A leucine on a helix of the target lies among mostly polar neighbours, with asparagines, glutamines and charged residues making up much of the surrounding surface. The target is a DUF4398 domain-containing protein from Methylobacter, and the binder is a nanobody of 120 residues. All structures here are computed, and calculation rather than experiment decides whether a change helps, harms or maintains binding.

Target sequence: MTHEYQPFKPFKALLLLSAVSMLGGCGGHPPIDKISAAEQALNQANLTEGDTYAPLEMRVAQDKLNQAKAAMNNEEYEKAAALADEASVNAELAAVKADSARTTNKLDGLKRSIDSLRHELGMKMQPSQQK

Starting nanobody: QVQLQESGGGLVQPGGSLRLSCAASGSIGSIIAMGWYRQTPGNQRELVATIQSNGNTNYADSLKGRFTISRENAENTVYLQMNSLKPEDTAIYYCKYLLQDRDGYSESYWGQGTQVTVSS

The two are predicted to dock like this:
Amino acid sequence: MTHEYQPFKPFKALLLLSAVSMLGGCGGHPPIDKISAAEQALNQANLTEGDTYAPLEMRVAQDKLNQAKAAMNNEEYEKAAALADEASVNAELAAVKADSARTTNKLDGLKRSIDSLRHELGMKMQPSQQK
Amino acid sequence: QVQLQESGGGLVQPGGSLRLSCAASGSIGSIIAMGWYRQTPGNQRELVATIQSNGNTNYADSLKGRFTISRENAENTVYLQMNSLKPEDTAIYYCKYLLQDRDGYSESYWGQGTQVTVSS
Repeated sequence: MTHEYQPFKPFKALLLLSAVSMLGGCGGHPPIDKISAAEQALNQANLTEGDTYAPLEMRVAQDKLNQAKAAMNNEEYEKAAALADEASVNAELAAVKADSARTTNKLDGLKRSIDSLRHELGMKMQPSQQK
Repeated sequence: QVQLQESGGGLVQPGGSLRLSCAASGSIGSIIAMGWYRQTPGNQRELVATIQSNGNTNYADSLKGRFTISRENAENTVYLQMNSLKPEDTAIYYCKYLLQDRDGYSESYWGQGTQVTVSS
């Protein structure tokens, strides 16, 4: 095994096997953008009081984000991407729930203000007590 | 335990400036984000400004251009520079820290508040 030892070159065959293994073993590209987007969505939801108005959704989002990062570290990129997407959806849900709660609170405040003005106008326009 | 200490509030004339500070102490861990909020009696607390660990800032639309949030990375301190102050800026100002624990979960901590009063 000396001369002509490499006419078909075992190294080339090994490279072909490595390429096939890489294609079969890889779950795609690292989802760095999805994880970053999920982090930003979660932080934004928290900063707009998602922890107060949607604590369950915030916890789920955080759990999924942590799982996505763990999957990323294990080079399970399709799993990491799916978990990051779940984190983003739950963070967005938390933000929408918090926004709804704040809007409801503002609406209730406006209703009280309108009722107070109506009462004042009614008192000013109403004659003194009937006889 | 994590403790937050606000400072820099007080009485100021319209058009004046104040710089609020909020320093974190204790078992802080990793800081994810910080923010300033304000509250007047009878109203819900409102967002003023936030800064995330990546440097992204966000401001309430009505306050853009007058207030600037910043942080000192080495000192676990967040600042709010308030310029061109108006009587309607009178409120109790609170800082909030969002911290990450060892398991990667976030926890929110609030300061006790500092009074800002803008009047002649």

Both chains are numbered sequentially, without an antibody numbering scheme. In the starting model, the nanobody's A33, Y37 and T50 gather around that leucine, target L47, while its CDR3 loop extends from target N43 and N46 across to R59, Q62 and D63. Each round makes a substitution in the nanobody and compares the result with the running best, which at first is the starting design.

Q: What does L98V, in CDR3, do in round 1?

A: By the model, the variant is about as likely to bind as the start. Leucine lies against target N43 and N46, while the shorter valine lies against N46 and L47. One packing partner is exchanged for another with no apparent net benefit, and the substitution is not kept.

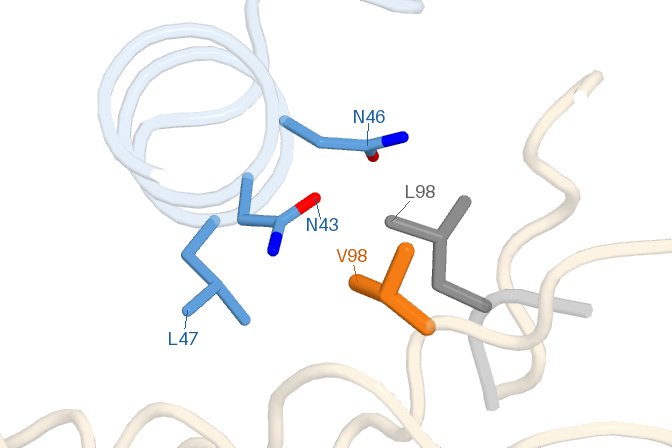
L98V beside target N43, N46 and L47, with the old side chain in gray, the new one in orange and target residues in blue. Only one of the repeated predictions is pictured each time, with dashes for its possible hydrogen bonds; the text follows the consensus of the predictions, so the two can differ.

Q: Round 2 tries Y105L, further along CDR3. What happens?

A: The model rates this variant less likely to bind. The tyrosine rests against target R59, Q62 and D63 and forms a hydrogen bond with D63. Leucine has neither the flat ring nor the hydroxyl, so it probably suits this polar patch less well. The variant cannot be placed reliably on the target, and tyrosine stays.

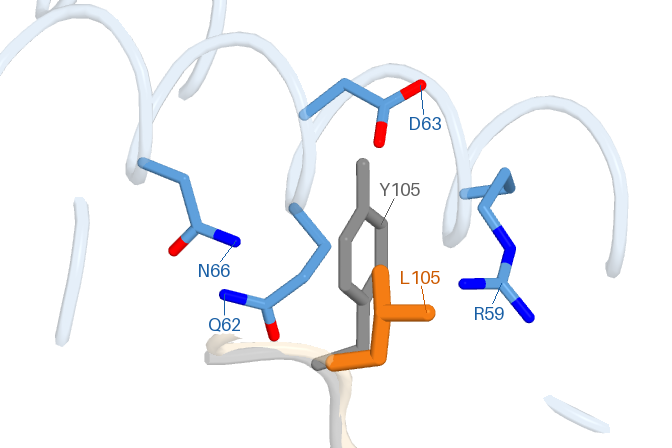
Y105L overlaid on the earlier design's pose, with target R59, Q62, D63 and N66.

Q: How does T50I, in CDR2, fare in round 3?

A: Binding becomes less likely, by the model. Threonine sits against target L47, and a more hydrophobic side chain might seem a natural partner for a leucine. Isoleucine is also larger, however, and may not fit the available space. That is only an inference, since the variant's position on the target is uncertain. T50 is retained.

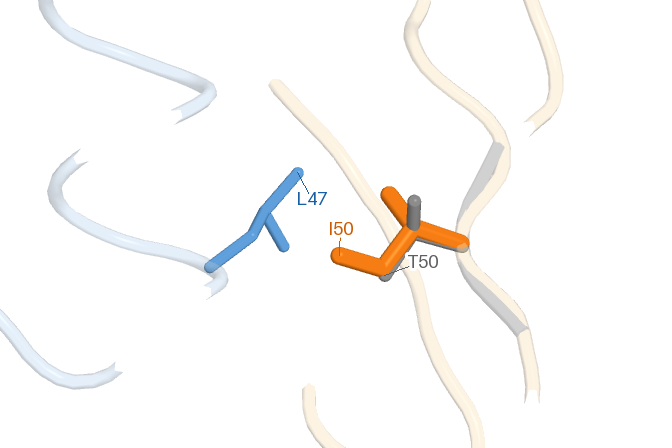
T50I laid onto the earlier design's pose, next to target L47.

Q: What comes of M34L, in CDR1, in round 4?

A: The predicted likelihood of binding is essentially unchanged. Methionine only grazes target L47, and leucine does the same. Exchanging one hydrophobic side chain for another seems to matter little this far from the target, and the running best keeps M34.

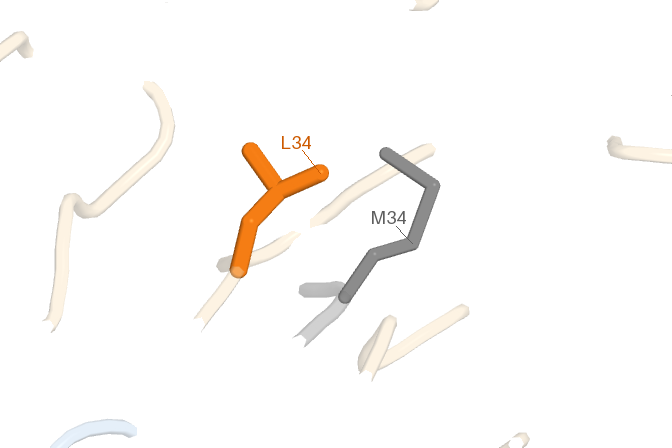
M34L, with no target residue near enough to be drawn.

Q: What is the effect of Y105S in round 5?

A: This variant is less likely to bind, according to the model, and has no dependable placement on the target. Serine keeps a hydroxyl but holds it close to the backbone, probably too far from target D63. It also offers little surface to replace the ring against R59 and Q62. The substitution is dropped.

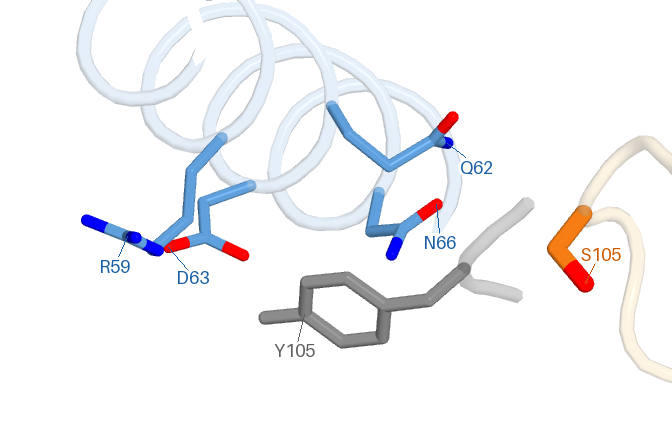
Y105S with target R59, Q62, D63 and N66.

Q: Round 6 brings K96Y, at the base of CDR3. How does it turn out?

A: By the model, the nanobody becomes far less likely to bind. Lysine makes hydrogen bonds to both the side chain and the backbone of target N46, with the acidic target D51 nearby. Tyrosine replaces a flexible, positively charged donor with a rigid, neutral ring, which plausibly disrupts that arrangement. No trustworthy complex emerges, and K96 stays.

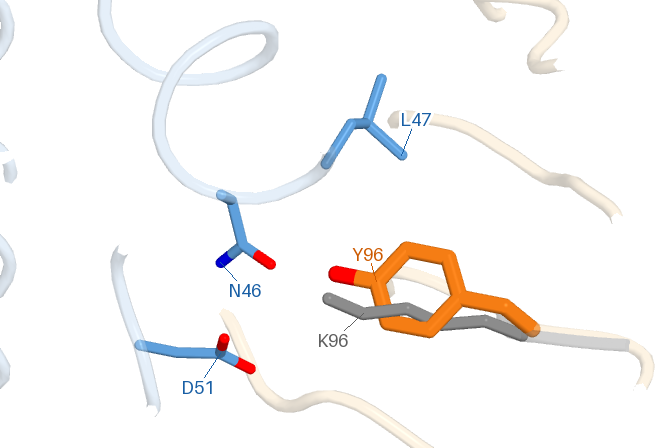
K96Y superimposed on the earlier design's pose, with target N46, L47 and D51.

Q: And N58P, in CDR2, in round 7?

A: The modelled chance of binding falls. The asparagine makes only glancing contact with target Q44, and the proline variant has no reliable pose, so contacts do not explain the result. Proline restricts the backbone and removes its amide hydrogen, which could disturb the nanobody's own structure. N58 remains.

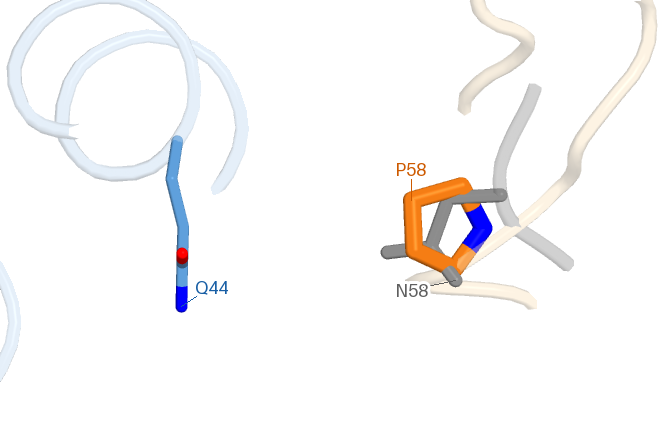
N58P near target Q44.

Q: What does the model make of Y105V in round 8?

A: It finds the variant less likely to bind than the running best, and cannot settle on where it sits. Short, branched valine cannot hydrogen-bond to target D63 through its side chain, and is unlikely to cover R59 and Q62 as the ring does. Tyrosine is kept.

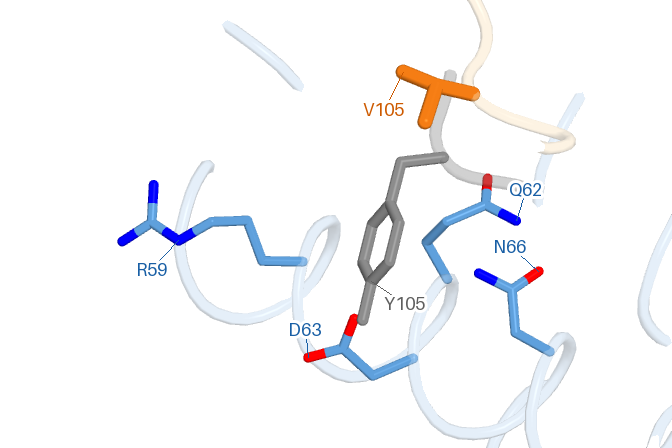
Y105V with target R59, Q62, D63 and N66.

Q: What follows from S106Q, in CDR3, in round 9?

A: The variant is more likely to bind, by the model. Serine offers a hydrogen bond to target Q62. Glutamine lies against target L42 and Q62, forms a hydrogen bond with N43, and bonds to Q62 through its backbone. The longer polar side chain appears to bridge these parts of the site, outweighing the loss of a backbone hydrogen bond from nanobody D103 to target N66. The S106Q design becomes the running best.

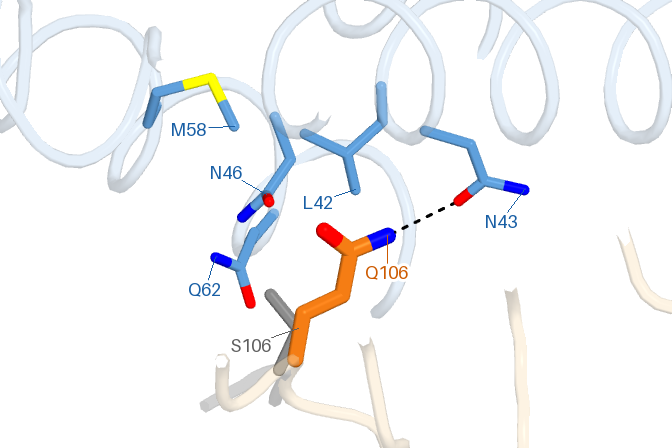
S106Q among target L42, N43, N46, M58 and Q62.

Q: Round 10 adds A33E, in CDR1. What is the result?

A: The model makes this variant much less likely to bind. Alanine's methyl group sits against target L47. Glutamate would force a larger, charged group against that hydrophobic side chain, probably at a cost in both crowding and lost contact with water. No convincing pose is found, and A33 stays.

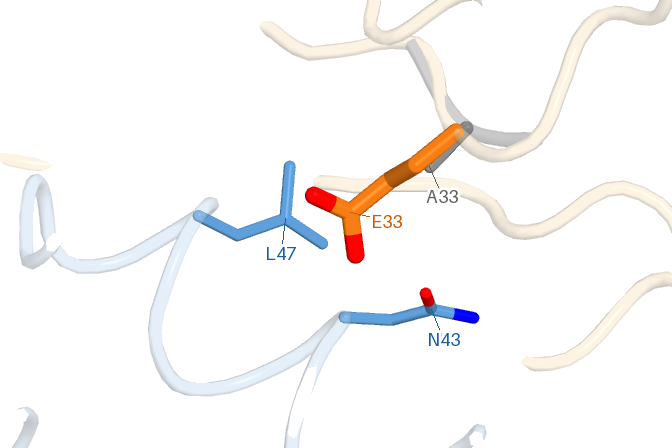
A33E placed on the earlier design's pose, with target N43 and L47.

Q: How does L98M compare in round 11?

A: In the model it is neither more nor less likely to bind. In the running best, L98 rests on target N46, whereas the flexible methionine reaches N43, N46 and L47. The backbone bond from nanobody D103 to target N66 also returns. However, nanobody I32 and A33 lose their packing against target N43 and L47, respectively. Gains and losses seem to cancel, and methionine is not adopted.

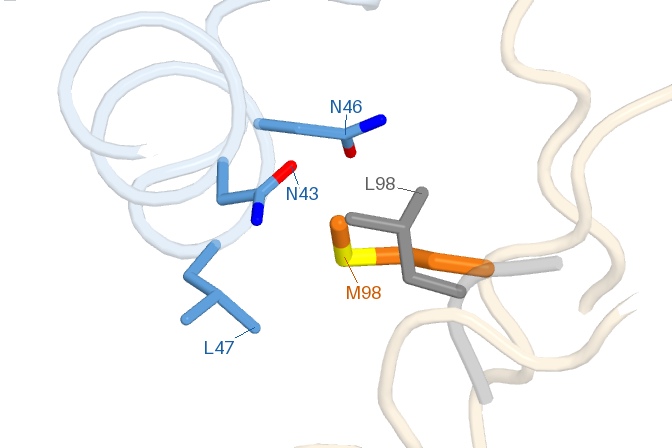
L98M with target N43, N46 and L47.

Q: What happens with I32L, in CDR1, in round 12?

A: Binding is more likely, by the model. Isoleucine presses against target N43, while leucine hardly meets it, so direct packing does not explain the gain. In CDR2, nanobody Q52 gains hydrogen bonds to target N43 and the backbone of Q40, and nanobody N54 gains one to Q40. Nanobody Q106 loses its backbone bond to target Q62. Moving the side chain's branch point may let CDR2 settle closer to the helix. The running best is now I32L+S106Q.

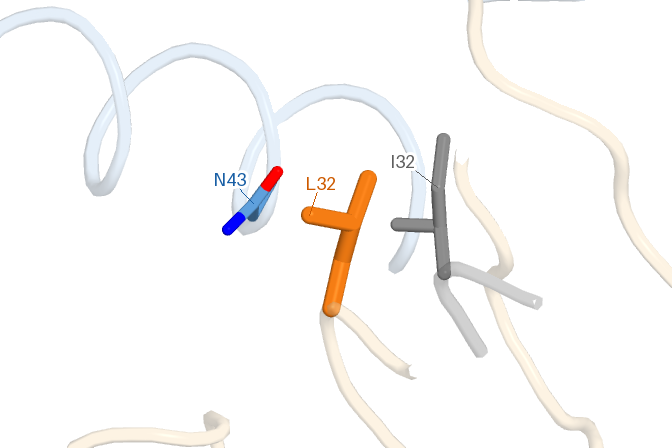
I32L next to target N43.

Q: Round 13 applies L98V to this running best. What does it do?

A: The model judges the variant more likely to bind. As in round 1, packing shifts from target N43 and N46 to N46 and L47. This time the backbone of nanobody L32 gains a hydrogen bond to target N43, and nanobody A33 gains packing against that same asparagine. In the framework, the nanobody's Q44 gives up its contacts with target Y53 and N105 and bonds to the backbone of target R102.

Valine may leave room for CDR1 to approach N43. Since it is neutral in the starting design, its benefit appears to depend on I32L, S106Q or both. L98V is carried forward.

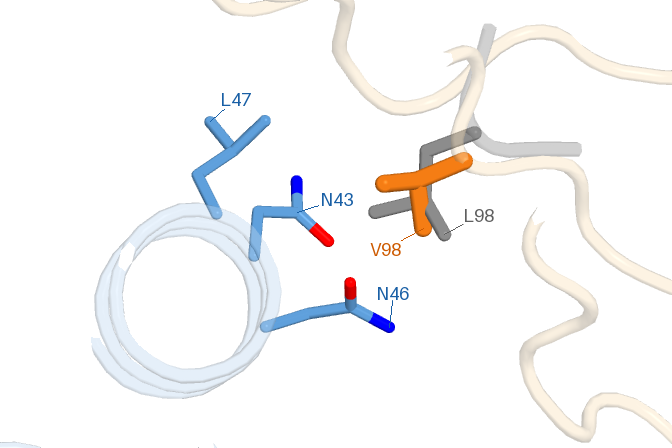
L98V with target N43, N46 and L47.

Q: Where does Y105P lead in round 14?

A: By the model, to a design far less likely to bind. Tyrosine lies against target R59 and Q62 and bonds to D63, while proline only brushes Q62. Nanobody L32 and Q52 also lose their hydrogen bonds to target N43. L32 now packs against that residue, and Q52 no longer does. Beyond removing the aromatic ring, proline may bend CDR3 and unsettle the wider interface. It is not kept.

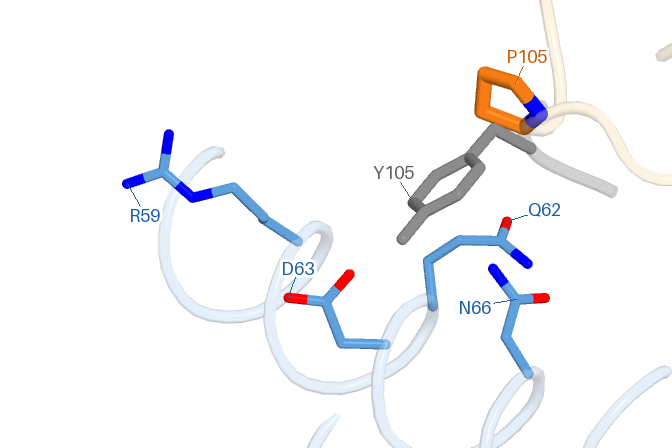
Y105P with target R59, Q62, D63 and N66.

Q: How does Y105S fare on the current running best, in round 15?

A: It is less likely to bind, by the model. Serine still touches target Q62, but the packing against R59 and the hydrogen bond to D63 disappear. Nanobody Q52 also stops packing against target N43. This supports the idea that a hydroxyl without the ring's reach and surface is not enough, and Y105 stays.

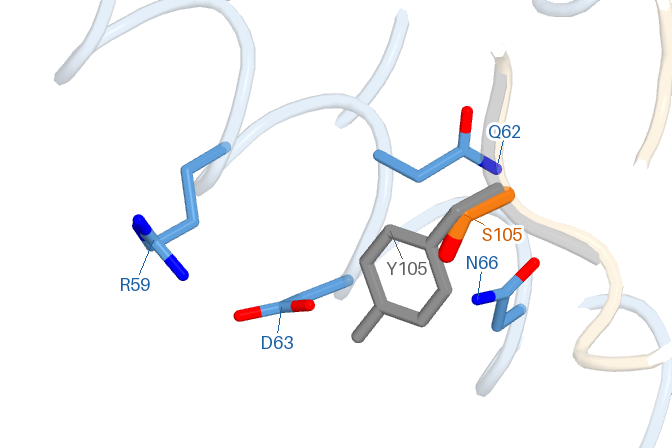
Y105S with target R59, Q62, D63 and N66.

The best design overall is I32L+L98V+S106Q. By the model it is far more likely to bind than the start, and its interface is predicted with confidence.

Final nanobody: QVQLQESGGGLVQPGGSLRLSCAASGSIGSILAMGWYRQTPGNQRELVATIQSNGNTNYADSLKGRFTISRENAENTVYLQMNSLKPEDTAIYYCKYVLQDRDGYQESYWGQGTQVTVSS

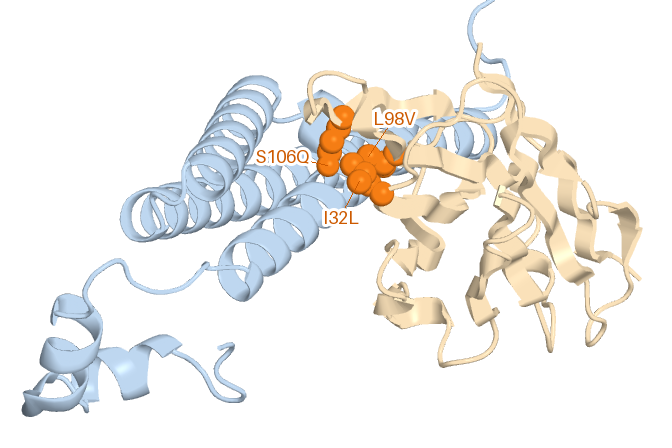
The final complex, with the target in pale blue, the nanobody in pale orange and the side chains that differ from the start as orange spheres.

For this target, the predictions favor compact side chains around its L47 and a network of polar contacts on either side. Nanobody A33, T50 and V98 pack against the leucine, and Y37 bonds to its backbone. Valine at 98 helps only once L32 and Q106 are present, and leucine at 32 seems to act through its neighbours.

Among the polar positions, the predictions favor lysine at 96, which in the final model bonds to target N46 and forms a salt bridge with D51. They favor glutamine at 106, long enough to rest on target L42 and bond to N43 and N46. At 105, tyrosine outperforms every replacement tried, covering target R59 and Q62 and bonding to D63. Nanobody Q52, N54 and N56 bond to target Q40, S108 to target N46 and D51, and framework Q44 and R45 to target R102, though no substitution tests these positions.

The predictions argue against a large, charged side chain at 33, isoleucine at 50, tyrosine at 96, proline at 58, and small or aliphatic residues, especially proline, at 105.